# Substitutions in a minibinder against a MoaD/ThiS family protein

The target is a MoaD/ThiS family protein from a Rhodanobacteraceae bacterium.

Target sequence: MATLTLPQGMRAVTGGASIRLPAGKPLADALRSLGETHPVLDPLLMPGGGLAAGLYLFINRVPMAWSVAASRPLAETDDVVVVQPLSGG

Starting binder sequence: SDEEVDSLLQIIVNPDGRLRKVYEDAKRKGKSPKETLKLFAEKADSILRNDPSITKNERRVFRAVKLAHKIVKNQ

Co-folded model of the target and the binder:
Amino acid sequence: MATLTLPQGMRAVTGGASIRLPAGKPLADALRSLGETHPVLDPLLMPGGGLAAGLYLFINRVPMAWSVAASRPLAETDDVVVVQPLSGG
Amino acid sequence: SDEEVDSLLQIIVNPDGRLRKVYEDAKRKGKSPKETLKLFAEKADSILRNDPSITKNERRVFRAVKLAHKIVKNQ
């Protein structure tokens, strides 16, 4: 049971801060599978097949570049956080 | 909330001039984030109807923009 914490802007369309991710597959595939239940998430989080510009990724509190993270198999204990930096604040 | 919607707009806006210009024009005119998302959806709809040259990925994004507006409007 991996967990995805959403950036603030995505919460406007999901109504919640976190979503469960399927374990046992690469992160990119797990994120793409969210399109089945939340059709807006895949195109807005990954508009070109990679993480949207201006978003940052942490796995288990360690920052990780998308190029490395995308193919990383998710464990059931993984804590995936996508961060949108605050401007002006 | 208006803050969450503005954050959503910032995720949607990319270097492409079409939605960025809509965002900048709306900010200059003092539009709220929800009003601006509606303008994004209207522009996306126009592009989807009238521009056959957009890529498959762009089509997915513009459809998602329209859906995001519908979701936020119904909250």

Binding was never measured; all structures and outcomes here are computed predictions.

## 1. V5F/R60P

According to the structural model, V5F/R60P sharply decreases binding, and the binder cannot be placed reliably. In the starting design, binder V5 only grazes target A12, while R60 forms a salt bridge with target D42 and lies against P43. Proline removes that charge and may distort the binder's helix 4, though the bulky phenylalanine could also contribute.

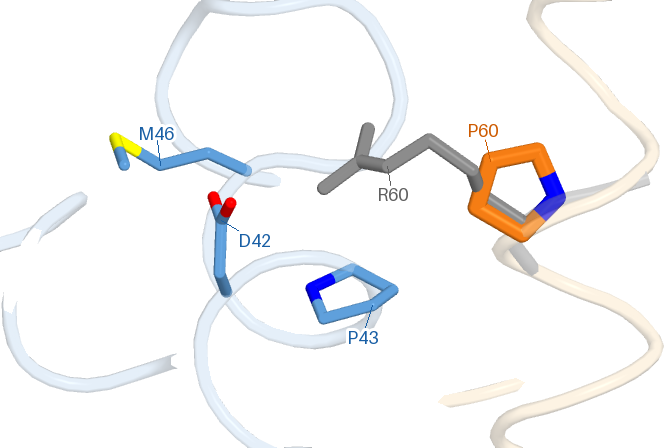
R60P overlaid on the earlier pose, with the old side chain gray, the new one orange and target D42, P43 and M46 blue. Throughout, dashed lines are the polar contacts of just the one model drawn; some don't hold up in repeat predictions, and the text doesn't count them.

## 2. E4H/L8Y

With E4H/L8Y, binding is expected to fall far below that of the starting design. Both original residues, in the binder's helix 1, touch target A12, and L8 also covers target G9. Such small residues let a helix approach closely, perhaps leaving no room for a tyrosine ring. The variant has no dependable pose in which to check this.

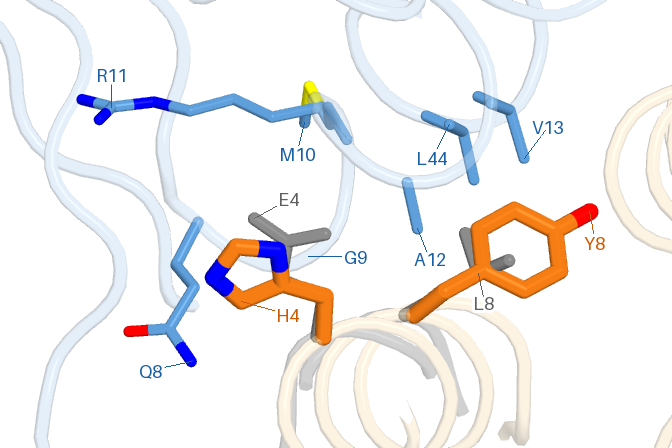
L8Y and E4H near target Q8, G9, A12 and V13.

## 3. A64M/A68R

For A64M/A68R, we would expect much weaker binding than for the starting design. Binder A64 nestles against target P43 and L44, and A68 lies at the edge of target V13 and V40. Longer side chains may hold helix 4 away from this nonpolar surface, and arginine adds a charge beside it. The binding geometry becomes uncertain.

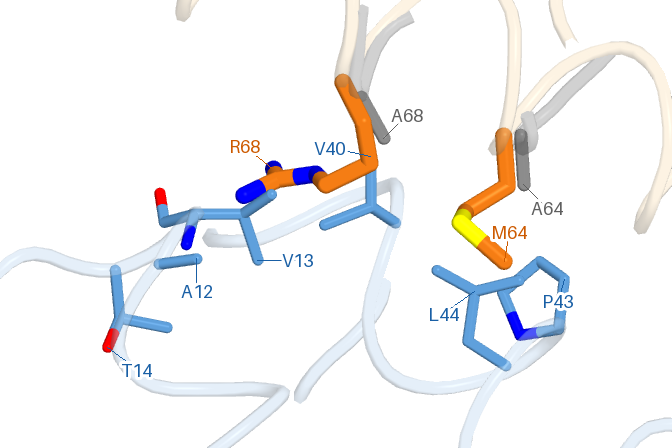
A64M and A68R overlaid on the earlier pose, near target V13, V40, P43 and L44.

## 4. I12L/A64Y

The model predicts that I12L/A64Y greatly weakens binding. Binder I12 and A64 originally meet target L44 from different helices, but no credible arrangement emerges for the variant. Leucine keeps the size and nonpolar character of isoleucine, so crowding by tyrosine seems the likelier cause.

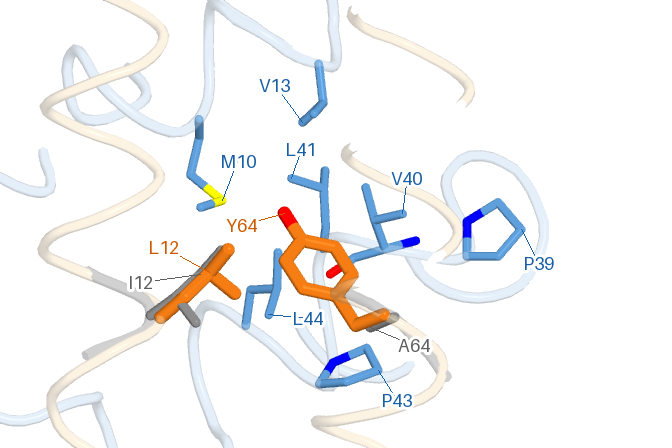
A64Y and I12L overlaid on the earlier pose, near target V40, P43 and L44.

## 5. S7T/I11F/R60N

Once S7T/I11F/R60N is introduced, binding is expected to drop steeply, with no well-defined complex. Binder S7 originally touches target Q8 and makes a backbone hydrogen bond with target Q84. Binder I11 sits among target P7, G9, M10, L55 and Q84, a pocket that phenylalanine may overfill. Asparagine at 60 also cannot form the salt bridge to target D42, so there are several possible causes.

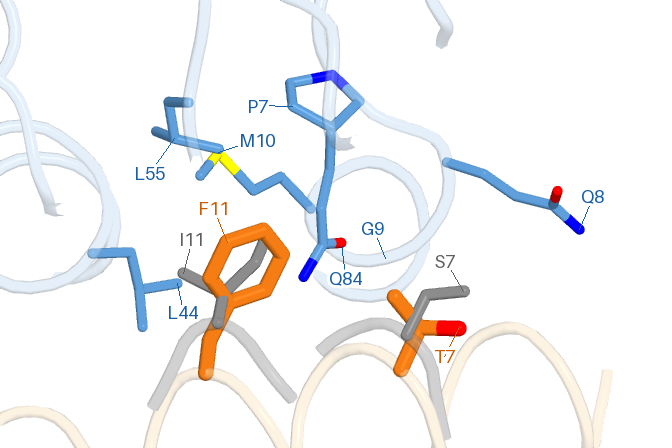
I11F and S7T near target P7, Q8, G9, M10, L55 and Q84.

## 6. L8Y/I11V/N57S

For L8Y/I11V/N57S, predicted binding is far weaker than the starting design's, and the binder's position is unresolved. Binder N57 only brushes target P47 and G48, so the helix 1 changes probably matter more. Tyrosine may again crowd target G9 and A12, while valine, one carbon smaller than isoleucine, may underfill the pocket by target M10 and L55.

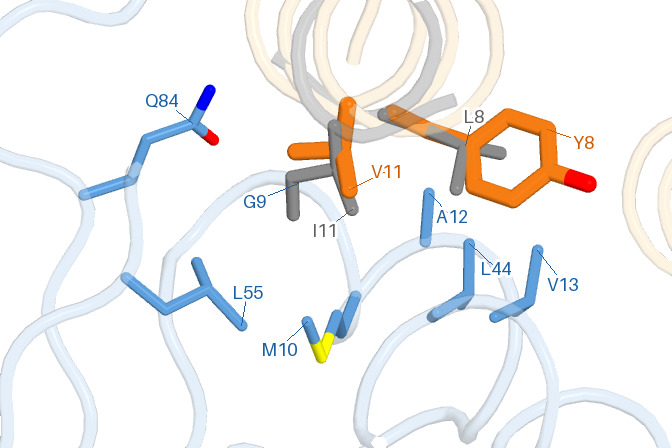
I11V and L8Y near target G9, M10, A12, L55 and Q84.

## 7. D45E/A68I/H69Y

According to the model, D45E/A68I/H69Y decreases binding, though less severely than the preceding variants. Binder D45, in helix 3, and H69, in helix 4, have no persistent target contacts. Isoleucine at 68 may be too bulky beside target V13 and V40, but without a trustworthy pose the contacts cannot explain the loss. The starting design remains the best so far.

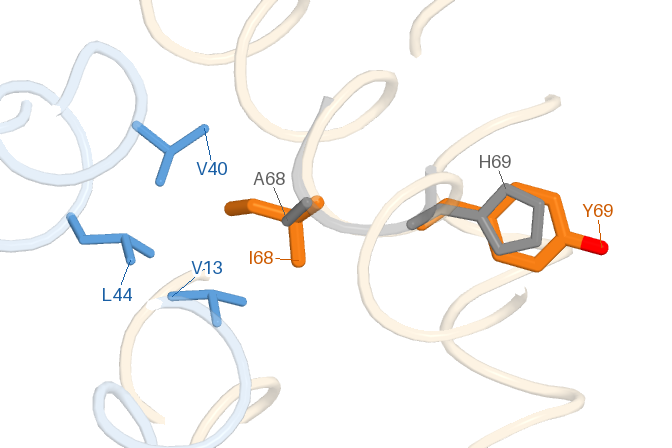
A68I and H69Y near target V13, V40 and L44.

## 8. E4V/S7N/L67I

With E4V/S7N/L67I, binding is expected to increase relative to the starting design. Binder V4 keeps the contact with target A12 and adds one with Q8. N7 hydrogen-bonds to target Q8, which serine only touched, and retains the backbone hydrogen bond with Q84 while also resting against that residue. Binder I67 keeps target V40 but gives up P39, and binder V72 now reaches target A12.

Asparagine's longer reach and the less polar residue at 4 plausibly help, although their effects are not separated. All three substitutions are carried forward in the best design so far.

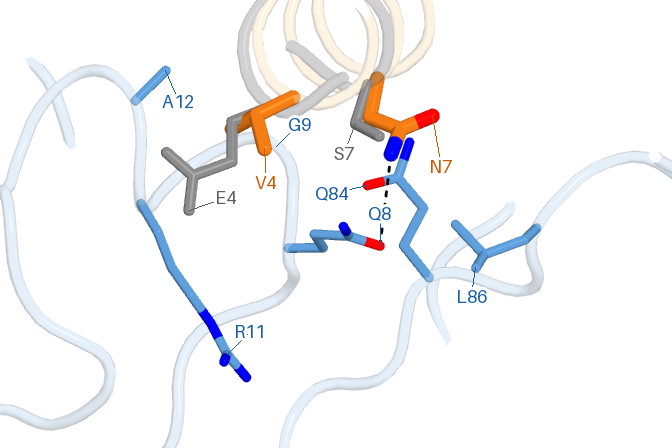
S7N and E4V near target Q8, A12 and Q84.

## 9. A64Y/I71L

For A64Y/I71L, we would expect much weaker binding than for the best design so far. In that design, binder A64 fits against target V40, P43 and L44, and I71 covers target V13. The variant cannot be positioned with confidence. As in variant 4, the tyrosine accompanies a conservative change, which suggests that position 64 lacks room for a ring.

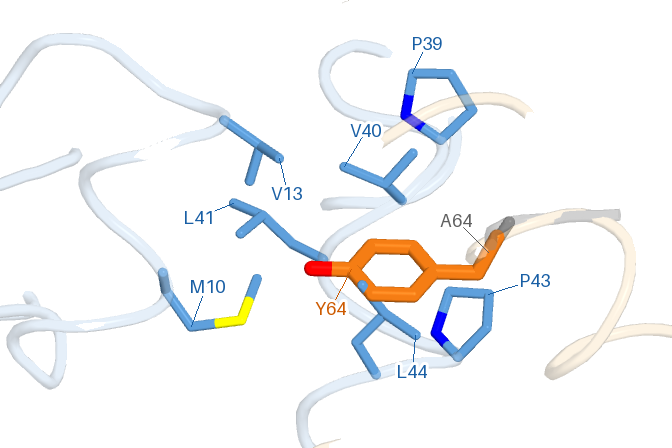
A64Y overlaid on the earlier pose, near target V40, P43 and L44.

## 10. N57I/A64Y

In the model, N57I/A64Y strongly reduces binding and leaves the complex poorly defined. Binder N57 is peripheral, skimming target P47 and G48, whereas A64 is closely surrounded. Tyrosine at 64 has now accompanied a large predicted loss with three different partner substitutions, strengthening the inference that this position needs a small residue.

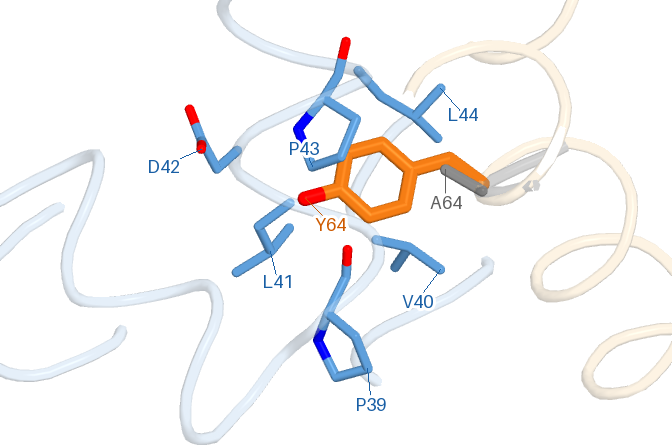
A64Y overlaid on the earlier pose, with target P39, V40, P43 and L44.

## 11. Q10L/I11Q/R60Y

Once Q10L/I11Q/R60Y is introduced, binding is expected to fall well below that of the best design so far. Binder Q10 has only marginal contact with target Q84. Glutamine at 11, however, brings a polar amide to the pocket by target M10 and L55, and tyrosine at 60 removes the charge paired with target D42. Either could explain why no reliable pose is found.

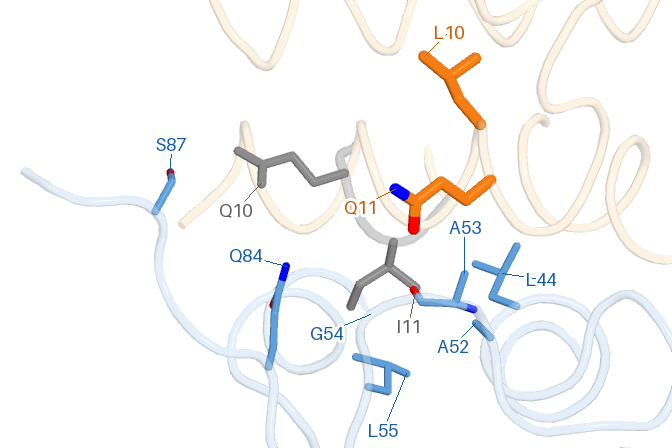
I11Q and Q10L overlaid on the earlier pose, near target L44, L55, Q84 and S87.

## 12. V4I/P15I

For V4I/P15I, we would expect much stronger binding than for the best design so far. Binder P15, in helix 1, has no lasting target contact, but isoleucine there reaches target L44 and P47. Binder I4 keeps target A12 and loses Q8. The added nonpolar contact at 15 is the likelier source of the gain, although neither substitution is tested alone. Both are carried forward, making this the best design so far.

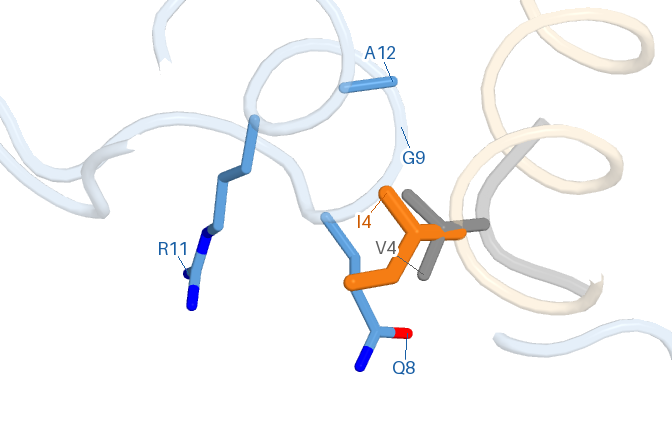
V4I near target Q8, G9, R11 and A12.

## 13. Q10S/A68V

According to the model, Q10S/A68V greatly decreases binding. Locally, both substitutions add contacts: binder S10 hydrogen-bonds to target Q84, and V68 settles against target V13 and V40, which alanine scarcely reached. Binder I4 also regains target Q8. However, binder L8 loses target A12, and both I12 and A64 lose target L44. Valine may act as a wedge, improving its own packing while displacing more valuable contacts.

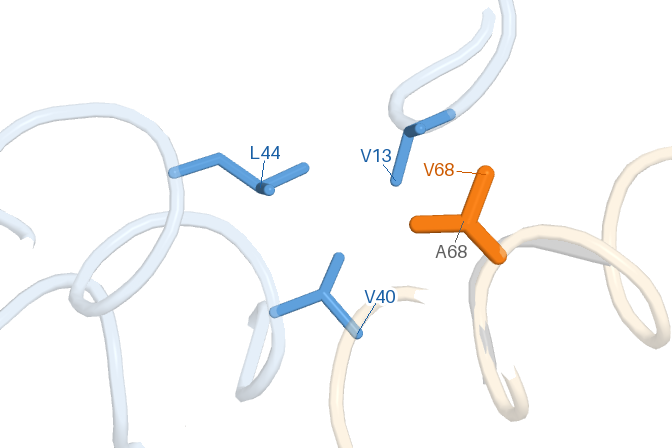
A68V near target V13, V40 and L44.

## 14. N7E/Q10M/I11N

With N7E/Q10M/I11N, binding is expected to decline steeply relative to the best design so far. Binder E7 keeps the backbone hydrogen bond with target Q84 but touches Q8 without hydrogen-bonding to it, and binder M10 stays peripheral. N11 makes a backbone hydrogen bond with target Q84 but loses isoleucine's packing throughout the pocket.

Binder I4 gains target G9, while L8 loses target A12 and I12 loses target L44. A polar residue at 11 seems unable to anchor helix 1 as isoleucine does.

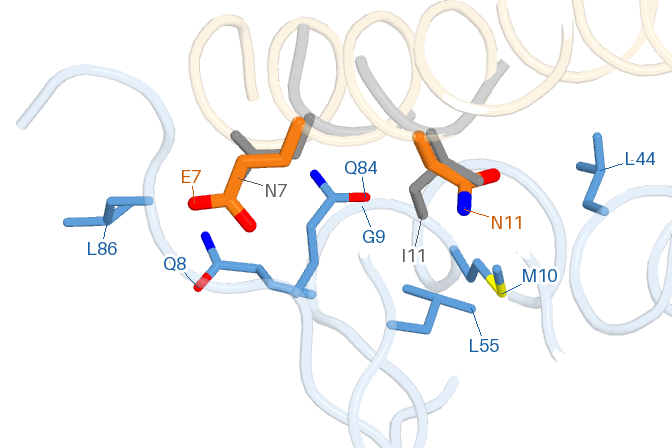
I11N and N7E near target Q8, G9, M10, L55 and Q84.

## 15. I67V/A68V/I71S

For I67V/A68V/I71S, predicted binding is much weaker than that of the best design so far. Binder V67 retains target V40 and V68 contacts target V13 and V40, but the small, polar S71 largely uncovers V13. Binder I4 gains target Q8, and L8 trades target A12 for V13.

As in variant 13, binder I12 and A64 both lose target L44. The repetition points to the shared A68V, though the serine may add to the loss.

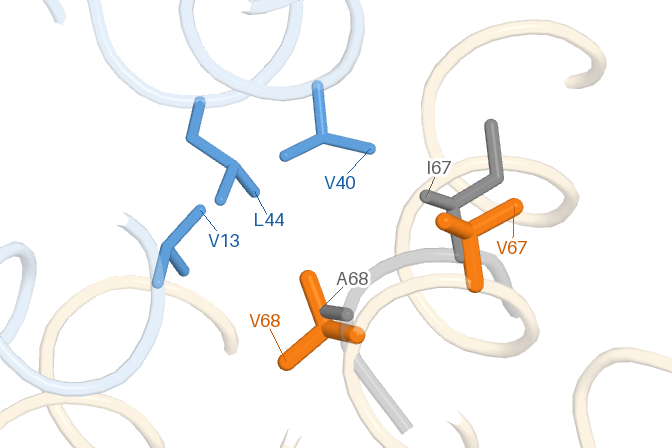
A68V and I67V near target V13, V40 and L44.

## 16. I15L/A68R

The model predicts that I15L/A68R sharply reduces binding, and it gives no convincing placement of the binder. Leucine could in principle preserve the nonpolar contacts of binder I15 with target L44 and P47. Arginine, large and charged beside target V13 and V40, is more suspect and also appears in variant 3, but the two effects are not separated.

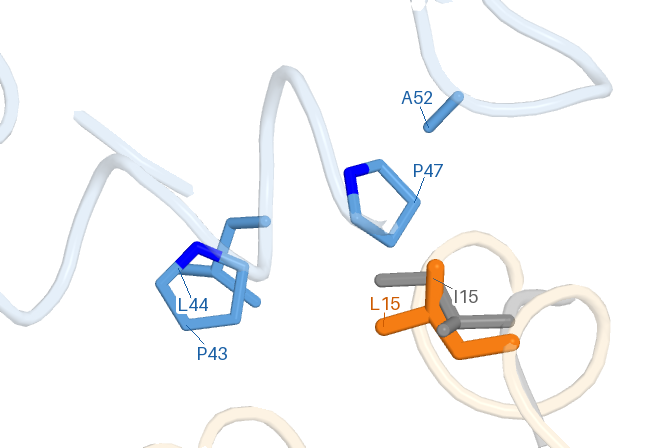
I15L near target P43, L44, P47 and A52.

## What the predictions favor

The best design overall is variant 12, which differs from the start by E4I/S7N/P15I/L67I. It has a confidently modelled interface and is predicted to bind much more strongly than the starting design.

Final binder sequence: SDEIVDNLLQIIVNIDGRLRKVYEDAKRKGKSPKETLKLFAEKADSILRNDPSITKNERRVFRAVKIAHKIVKNQ

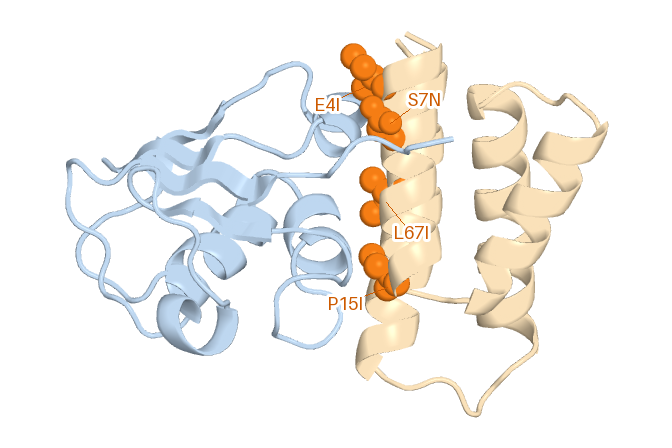
The final complex, with the target pale blue, the binder pale orange and side chains that differ from the start shown as orange spheres.

The predictions favor a mostly aliphatic face on binder helices 1 and 4. In helix 1, I11 fills the pocket by target M10 and L55, I4 and L8 cover target A12, and I12 and I15 meet target L44, with I15 extending to P47. In helix 4, V61, I67, I71 and V72 contact target P47, V40, V13 and A12, respectively, while alanines at 64 and 68 appear to allow a close approach.

Polar side chains suit positions with a specific partner: binder N7 hydrogen-bonds to target Q8, R60 pairs with target D42, and Q75 hydrogen-bonds to the backbone of target A12.

Because substitutions were always combined, the cautions are inferences. The predictions disfavor enlarging binder A64 or A68, placing tyrosine at 8, changing the size or polarity of I11, and removing the charge at 60. They favor new contacts that leave the existing packing around target A12 and L44 intact.